# Fitting an antibody to a charged face of a DUF2703 protein

How does an antibody grip a surface where acidic, aromatic and basic side chains sit close together? Charged groups need partners to replace the water they lose, while rings need nonpolar company. That is the problem posed by this site on a DUF2703 domain-containing protein from Bacillota. Nothing here was measured in an assay; structures and outcomes alike are a model's predictions.

The target sequence: MKTLKIEWKHLDVEGETCDRCYDTGENLANEVKRLNRALQSKGIEVEWIETKLDDTQIPQSNMLLFNGVPIEDILNIEVSENYCDSCTTLLGAETYCRTVRYEGNEYEDIPAKAIRQAALKVMGIDEEPPAEKSCCSCNSSGCC

The starting antibody Fv: VH: QITLKESGPTLVKPTQTLTLTCTVSGFSLSHRKYHWIRQPPGKALEWLGVIHHNDKKYYNAAFMSRLTITKDNSKNQVVLTMNNMDPVDTATYYCARSKLVGLEFDYWGQGTLVTVSS VL: DIQMTQSPSSLSASVGDRVTITCKASQDIFKYLAWYQQKPGKAPKLLIYDAKKRATGVPDRFSGSGYGTDFTFTISSLQPEDIATYFCQQTLDSPLTFGQGTKLEIK

Structure prediction before any mutation:
Amino acid sequence: MKTLKIEWKHLDVEGETCDRCYDTGENLANEVKRLNRALQSKGIEVEWIETKLDDTQIPQSNMLLFNGVPIEDILNIEVSENYCDSCTTLLGAETYCRTVRYEGNEYEDIPAKAIRQAALKVMGIDEEPPAEKSCCSCNSSGCC
Amino acid sequence: QITLKESGPTLVKPTQTLTLTCTVSGFSLSHRKYHWIRQPPGKALEWLGVIHHNDKKYYNAAFMSRLTITKDNSKNQVVLTMNNMDPVDTATYYCARSKLVGLEFDYWGQGTLVTVSS
Amino acid sequence: DIQMTQSPSSLSASVGDRVTITCKASQDIFKYLAWYQQKPGKAPKLLIYDAKKRATGVPDRFSGSGYGTDFTFTISSLQPEDIATYFCQQTLDSPLTFGQGTKLEIK
């Protein structure tokens, strides 16, 4: 049994987090359920863990690590930051939090598709390519 | 201290609309999911639906045609509306908060018994 | 919908006994199972989540195990205050569904 461990790092203020971290956590939890269904037959178990951060650790907030490797390094995507209204409200101070650029768009919450892509890549599983023409139609034992 | 309290009518006539209000104290509605769950007398709990902090809603398909969940952040309230009540809808109705991430219910209201009869 | 079936439906045991309750899912739910305690006239209280993790403030005598379709809840040494109905919940898919409960009584 191989194990993929995904660490979710997020700001915690008395049991609360910002909107983007909340949404990343929801995407992660749901995608882990889908990954376990898809990968159980390959002997792979997927689990996630939560790492709560205080206000001195904001640059690490909204981060996902797959067996210790950040998603941005796995997918070779850029990390940026923008103004985080919900973080600012929680902390009482102007706060900028992580974003990721994925498939040409900037995301505050890390998309489930990105999480899936990273998980498959780390475990060495190729994604199915776009449908292509088959070499022949096989409806008997003598196909091309 | 976080508390949830259901309020609304305890007796409803068949075909009428039930409206229940869950008032959340000691905690903001932000950053959590709130559910309505009911328990018919002597039977298992039945999940009705959930509302997320961003107003996304998911309902049990068995009830979705007559069920609406809304929230009012300014009053810290989550509201259940259930149309066309029938005697089989007699149950104790709970509001509950699920964990930050996940679908386990870490806080429950005390529940309110709603009887549907002529 | 995922059906959750508990056994036994009722159980009588003495203080200090080991109590075991089982829950079976109609399909694979991996680890996504919770256990609740409900005392008469009260709301349920979460005891166990992810099949085996204790919720905050839950005594060590309560434990859970299982994976897939078959799950077990154990009270290692029954206490008088443990009189309640216990039920499981699958947390994998909508609609969330619950076991019918096991009523635990002290002899």
């Amino acid at each position: 049994m191989k194990t993929l461990k995904i660490e979710w790092k997020h700001l915690d203020v008395e049991g609360e987090t910002c909107d983007r971290c909340y949404d990343t956590g929801e995407n992660l939890a749901n995608e882990v359920k889908r990954l376990n269904r898809a990968l159980q037959s390959k002997g792979i178990e997927v689990e996630w863990i939560e790492t709560k951060l205080d206000d001195t650790q904001i640059p690490q907030s909204n981060m996902l690590l797959f067996n210790g490797v950040p998603i941005e390094d796995i997918l070779n995507i850029e990390v940026s930051e923008n103004y985080c209204d919900s973080c600012t409200t929680l902390l009482g101070a102007e706060t900028y939090c992580r974003t990721v650029r994925y498939e040409g768009n900037e995301y505050e919450d890390i998309p489930a598709k990105a999480i899936r892509q990273a998980a498959l890549k780390v475990m060495g599983i190729d994604e199915e390519p776009p449908a292509e023409k088959s070499c022949c139609s096989c409806n008997s034992s003598g196909c091309c | 201290q976080i508390t949830l309290k259901e309020s609304g009518p305890t007796l409803v006539k068949p075909t009428q609309t039930l409206t229940l209000t869950c008032t959340v104290s000691g905690f903001s509605l932000s950053h959590r999911k709130y559910h309505w769950i009911r328990q018919p007398p002597g039977k298992a709990l039945e999940w009705l639906g959930v509302i997320h902090h961003n107003d996304k809603k998911y309902y049990n398909a068995a009830f979705m045609s007559r069920l609406t969940i809304t929230k009012d952040n300014s009053k810290n309230q989550v509201v259940l509306t259930m149309n066309n009540m029938d005697p089989v809808d007699t149950a104790t109705y709970y509001c509950a908060r699920s964990k930050l991430v996940g679908l386990e219910f870490d806080y429950w209201g005390q529940g309110t018994l709603v009887t549907v009869s002529s | 919908d995922i059906q959750m079936t508990q056994s036994p439906s009722s159980l009588s045991a003495s203080v200090g006994d080991r109590v075991t309750i089982t829950c079976k899912a109609s399909q694979d739910i991996f680890k996504y199972l919770a256990w609740y305690q409900q005392k008469p006239g009260k709301a349920p209280k979460l005891l166990i989540y992810d099949a085996k993790k204790r919720a905050t403030g839950v005594p060590d005598r309560f434990s859970g195990s299982g994976y897939g379709t078959d799950f077990t809840f154990t009270i290692s040494s029954l206490q008088p205050e443990d009189i309640a109905t216990y039920f499981c919940q699958q947390t994998l898919d909508s609609p969330l569904t619950f076991g019918q409960g096991t009523k635990l009584e002290i002899k």

The prefixes H: and L: mark the antibody's heavy and light chains, and unprefixed residues belong to the target. Numbering is sequential along each chain.

At the start, CDR-H1 meets a target loop running from Glu14 to Cys18, and joins CDR-H2 against the helical residues Asp19, Tyr22, Asp23 and Glu26. CDR-H3 reaches the strand residues Trp8 and Trp48, while the light chain covers helical Lys33, Asn36, Arg37 and Gln40. A script chooses the substitutions, and each variant is built on the running best and compared with it.

## Along the helical face

The first variant combines H:G102R with L:F30W, and predicted affinity decreases. H:Gly102 in CDR-H3 originally grazes Glu26, while L:Phe30 in CDR-L1 rests against Asn36, Arg37 and Gln40. Both replacements are bulkier, so crowding is plausible, but the variant cannot be placed reliably and neither substitution can be singled out.

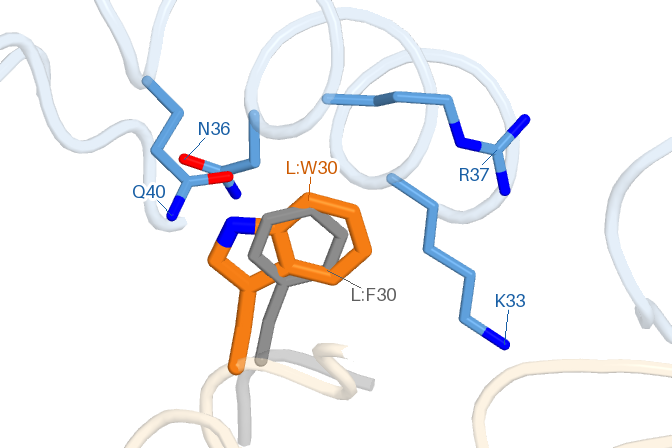
L:F30W near Lys33, Asn36, Arg37 and Gln40, with the old side chain gray, the new one orange and target residues blue. Only one of the repeated predictions is pictured each time, with dashes for its possible hydrogen bonds; a bond that most other predictions lack is treated as absent in the text.

With H:H52Y and H:H53Y in CDR-H2, the antibody is predicted to bind more tightly. H:Tyr52 only brushes Tyr22 and Glu26, as the histidine does. H:Tyr53 retains the contacts with Asp19 and Tyr22 and the hydrogen bond to Asp23, and now also lies against Asp23. A larger ring that still donates a hydrogen bond may suit this acidic patch, though the credit belongs to the pair. Both substitutions enter the running best.

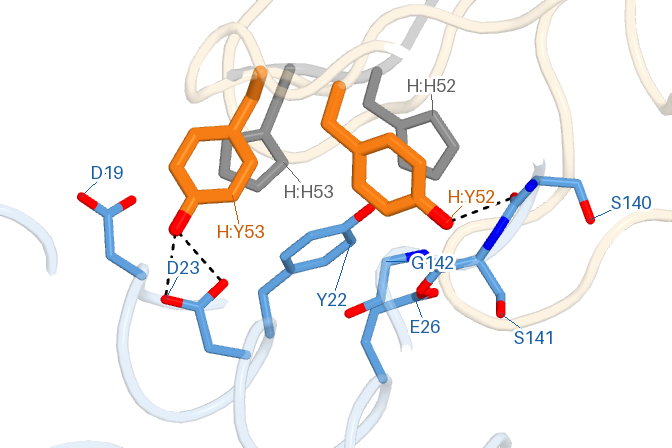
H:H52Y and H:H53Y with Asp19, Tyr22, Asp23 and Glu26.

Combining H:Y52W, L:D28N and L:F30L leaves predicted affinity about the same. H:Trp52 exchanges faint helix contacts for Ser140 and Ser141 in the target's C-terminal tail. L:Asn28 preserves a hydrogen bond to Gln40, while the smaller L:Leu30 keeps Asn36 and Arg37 but loses Gln40. These changes may be minor or may cancel, and none is kept.

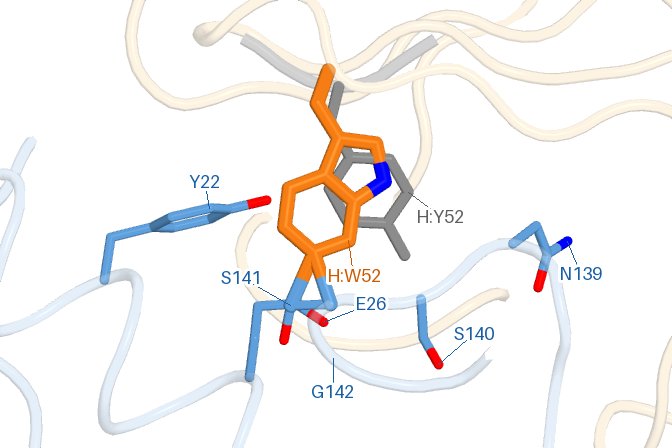
H:Y52W with Tyr22, Glu26, Ser140 and Ser141.

## CDR-L3 and the tail

On its own, L:S94Y is expected to reduce affinity. The serine skims Ser137 and Ser140, whereas the tyrosine finds no lasting partner. Elsewhere, the backbone of L:Leu92 gains a hydrogen bond to target Lys33, so the contacts do not readily explain the decline.

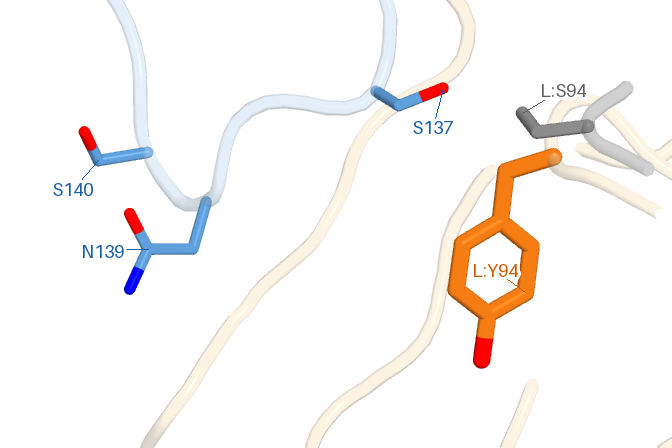
L:S94Y beside Ser137, Asn139 and Ser140.

## Around Glu26 and Tyr22

H:K33S, in CDR-H1, is inferior by the score. H:Lys33 lies along Glu26 and forms a salt bridge with it, while serine manages only a glancing contact with Tyr22. The short, neutral side chain probably lacks both the reach and the charge for this glutamate.

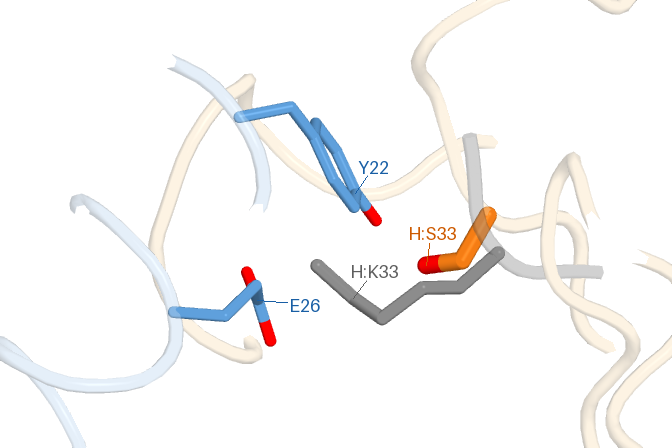
H:K33S with Tyr22 and Glu26.

For H:K33M, predicted affinity is far lower. Methionine approximates lysine's length but cannot form the salt bridge, and no dependable binding geometry emerges. Together with the serine result, this suggests that the positive charge matters and length alone cannot replace it. H:Lys33 stays.

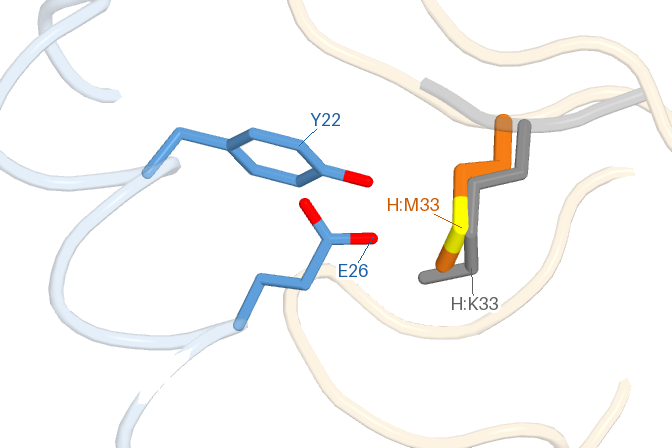
H:K33M with Tyr22 and Glu26.

Pairing H:L100I with L:S94Y makes a variant that is predicted to bind far more weakly. In the running best, H:Leu100 of CDR-H3 leans on Tyr22 and L:Ser94 skims the tail; the new contacts are too uncertain to read. Isoleucine branches closer to the backbone and might fit the ring poorly, but L:S94Y already carries a penalty in this background.

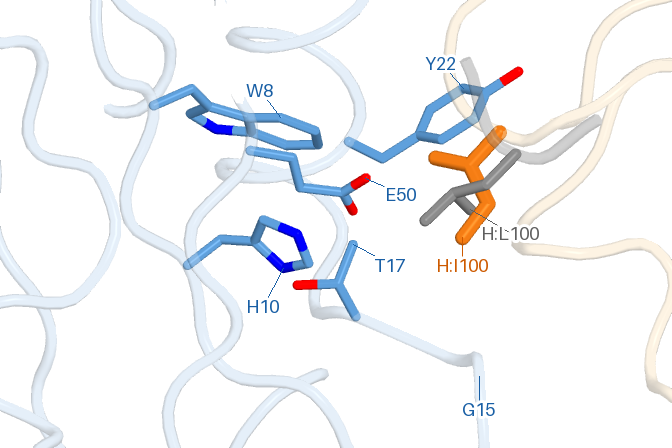
H:L100I among Trp8, His10, Thr17 and Tyr22.

## The target loop, the tail and the tryptophans

When H:H31I, H:V50G and L:F30T arrive together, predicted affinity decreases sharply. H:His31 hydrogen bonds to Glu16, Asp19 and the Thr17 backbone, which an isoleucine side chain cannot do. H:Val50 only grazes the tail, and L:Phe30 covers the helix around Arg37. Losing the histidine's bonds is a plausible cause, but with three substitutions and no trustworthy placement, it remains a guess.

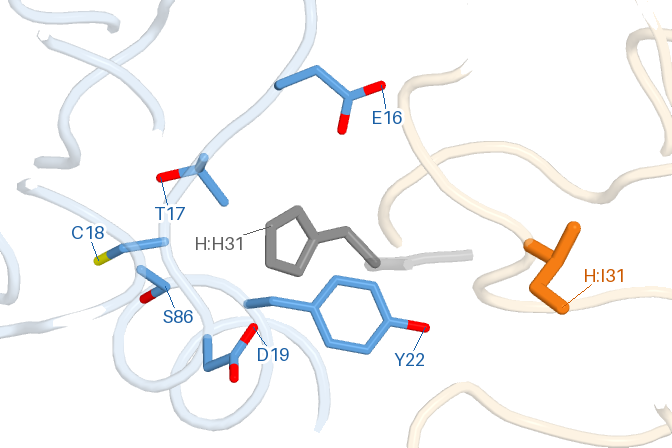
H:H31I, laid onto the earlier design's pose, with Glu16, Thr17, Cys18 and Asp19.

H:Y58V, in CDR-H2, is roughly level by the score and is not kept. The tyrosine rests against Asn139 and Gly142, while valine makes no persistent contact. Meanwhile, H:His31 picks up Tyr22. Either the tail contacts are worth little or this gain offsets them.

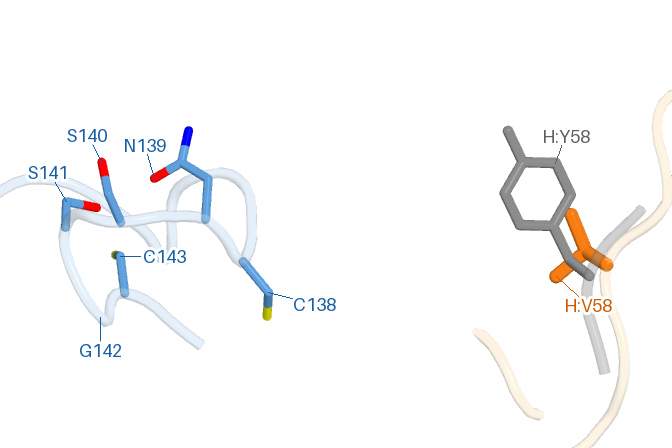
H:Y58V beside the tail from Cys138 to Cys143.

H:Y58I with H:V101G leaves predicted affinity essentially unchanged. Isoleucine also lets go of the tail. Glycine gives up valine's contacts with Trp8, Gly25 and Trp48, but its backbone hydrogen bonds to Glu26, the antibody shifts, and H:His31 again meets Tyr22. The rearrangement may compensate for the lost nonpolar contact. Neither substitution is carried forward.

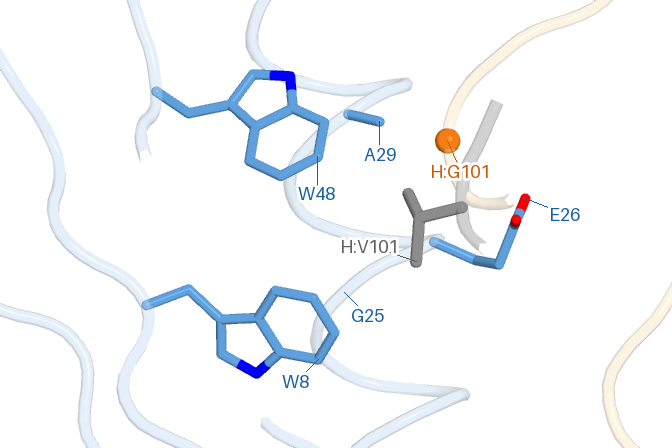
H:V101G with Trp8, Gly25, Glu26, Ala29 and Trp48.

## CDR-H1 and Asp19

Together, H:H31S and H:R32L are expected to reduce affinity greatly. Serine is probably too short to reproduce the histidine's bonds to the loop and Asp19, and leucine's side chain cannot replace the arginine's hydrogen bond to the Gly15 backbone. The modelled complex is unreliable, but the result fits a need for polar partners here.

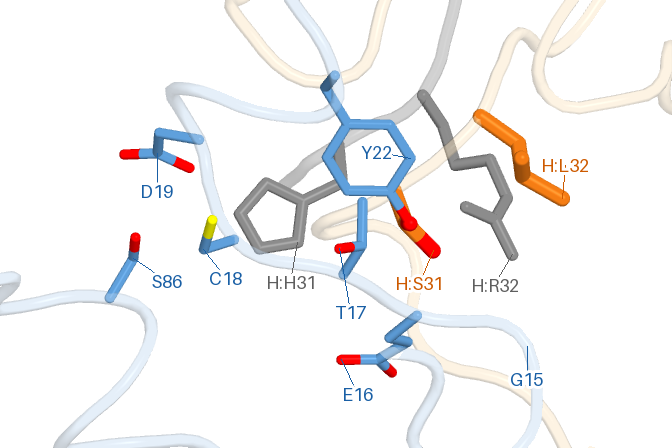
H:H31S and H:R32L with Gly15, Glu16, Thr17 and Asp19.

With H:R32K alone, predicted affinity increases. In place of arginine's bond to Gly15, lysine hydrogen bonds to the Thr17 backbone, forms a salt bridge with Asp19 and lies against Tyr22. The L:Leu92 backbone also gains a hydrogen bond to target Lys33. Since the charge is unchanged, shape is the likely explanation: a compact ammonium group may fit where a broad guanidinium does not. This becomes the running best.

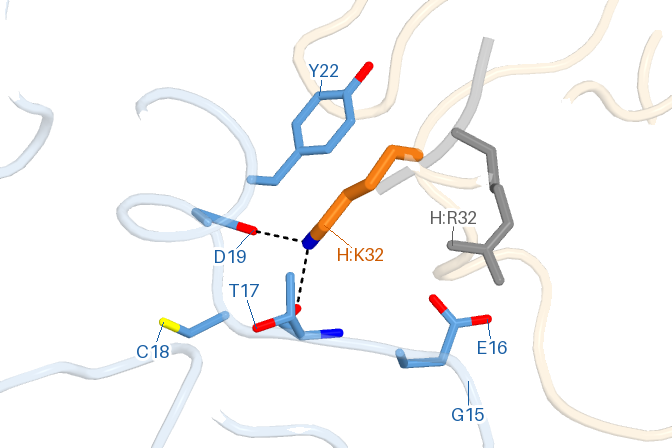
H:R32K with Gly15, Thr17, Asp19 and Tyr22.

The variant carrying H:K32A, H:Y52W and L:D93N is far inferior by the score. Its position on the target is uncertain, but alanine cannot supply lysine's salt bridge to Asp19. In the running best, H:Tyr52 now contacts Tyr22 and hydrogen bonds to the backbone of Asn139 and Ser140, while L:Asp93 has no stable partner. Because H:Y52W appears earlier in a neutral combination, the lysine's removal is the leading suspect, though it is not isolated.

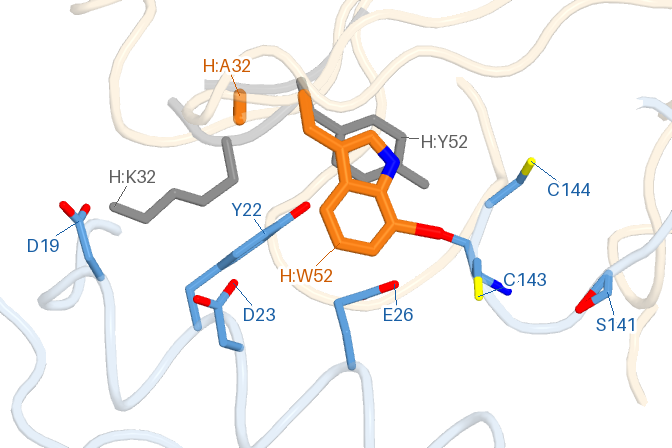
H:Y52W and H:K32A with Asp19, Tyr22, Asp23 and Glu26.

## The light-chain loops and the edge of CDR-H2

Substituting H:K56N, L:Y32L and L:D93Y gives much lower predicted affinity. Of the original residues, only L:Tyr32 has a steady contact, with target Lys33. An aromatic ring suits both a lysine's carbon chain and its charge, so leucine may be a poor stand-in. The new complex is too ill-defined to confirm this.

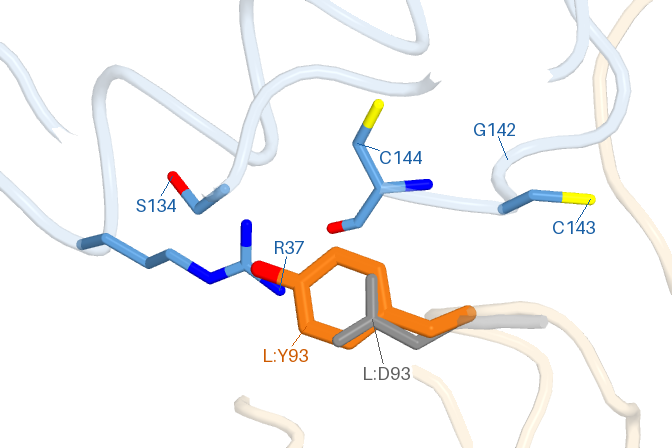
L:D93Y, laid onto the earlier design's pose, with Arg37, Ser134 and Cys143.

With L:D93E and L:S94Y in CDR-L3, the antibody is predicted to bind much more weakly. The longer glutamate forms a salt bridge with Arg37, which the aspartate makes in the starting design but no longer holds. L:Tyr94 trades serine's faint touch on Cys138 for equally faint ones on Ser137, Asn139 and Ser141. These contacts do not explain the loss, and they show that a new salt bridge guarantees nothing.

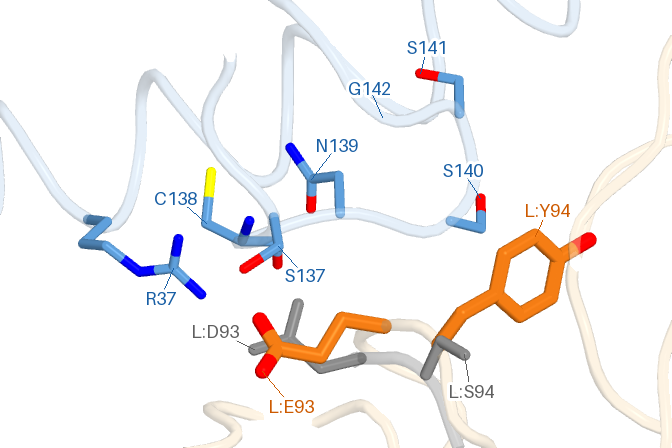
L:D93E and L:S94Y with Arg37 and the tail from Ser137 to Gly142.

The combination of H:Y58I, L:F30N and L:S94Y is expected to enhance affinity. H:Ile58 and L:Tyr94 give up their predecessors' marginal tail contacts, and L:Asn30 merely brushes Asn36, where phenylalanine covers Asn36 and Arg37. These losses do not account for the gain, but the antibody also shifts and may settle better as a whole. All three substitutions are kept, including L:S94Y, whose effect apparently depends on its company.

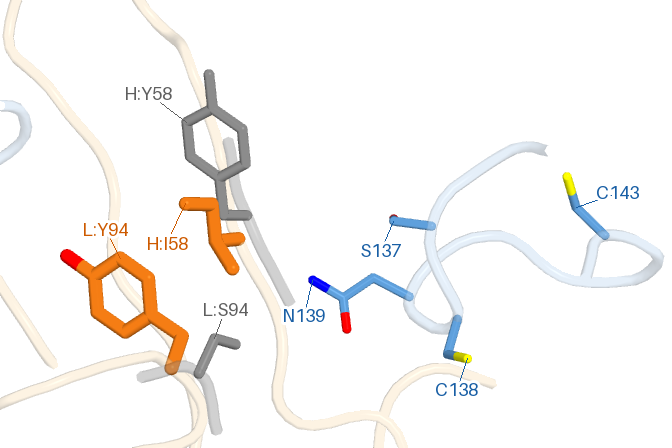
H:Y58I and L:S94Y with Ser137, Cys138, Asn139 and Cys143.

## The whole interface

That variant is the overall best, carrying H:R32K, H:H52Y, H:H53Y, H:Y58I, L:F30N and L:S94Y. Its predicted affinity is far higher than the starting design's, and its interface is modelled with moderate confidence.

The final sequence: VH: QITLKESGPTLVKPTQTLTLTCTVSGFSLSHKKYHWIRQPPGKALEWLGVIYYNDKKIYNAAFMSRLTITKDNSKNQVVLTMNNMDPVDTATYYCARSKLVGLEFDYWGQGTLVTVSS VL: DIQMTQSPSSLSASVGDRVTITCKASQDINKYLAWYQQKPGKAPKLLIYDAKKRATGVPDRFSGSGYGTDFTFTISSLQPEDIATYFCQQTLDYPLTFGQGTKLEIK

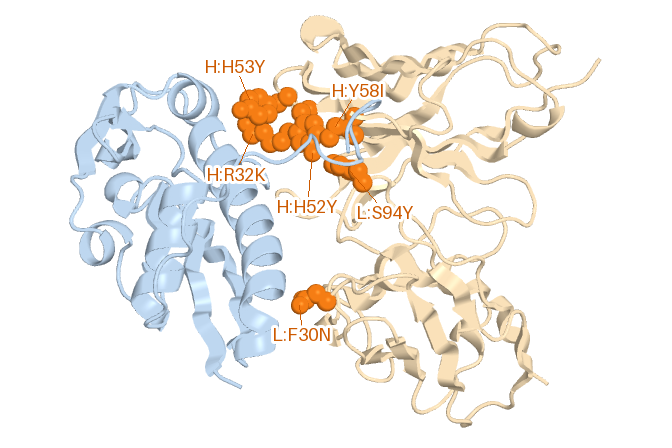
The final complex, with the target pale blue, the antibody pale orange and side chains that differ from the start as orange spheres.

The predictions favor positive charge facing the target's acidic helix: H:Lys32, in preference to arginine, for Asp19, and H:Lys33 for Glu26. They also favor the tyrosine pair in CDR-H2, with H:Tyr53 bonding to Asp23. Evidence from combined substitutions points more tentatively to a hydrogen-bonding H:His31 at Glu16, a nonpolar H:Leu100 against Tyr22 and an aromatic L:Tyr32 against target Lys33, which the backbones of L:Thr91 and L:Leu92 also hold.

H:Arg97 forms a salt bridge with Glu16 in the final model but is never varied. H:Val101 covers the tryptophans, although glycine is tolerated there in one combination, and contacts with the tail bring no consistent benefit. Above all, the predictions argue against neutralizing the CDR-H1 lysines or replacing that loop's polar contacts with short or greasy side chains.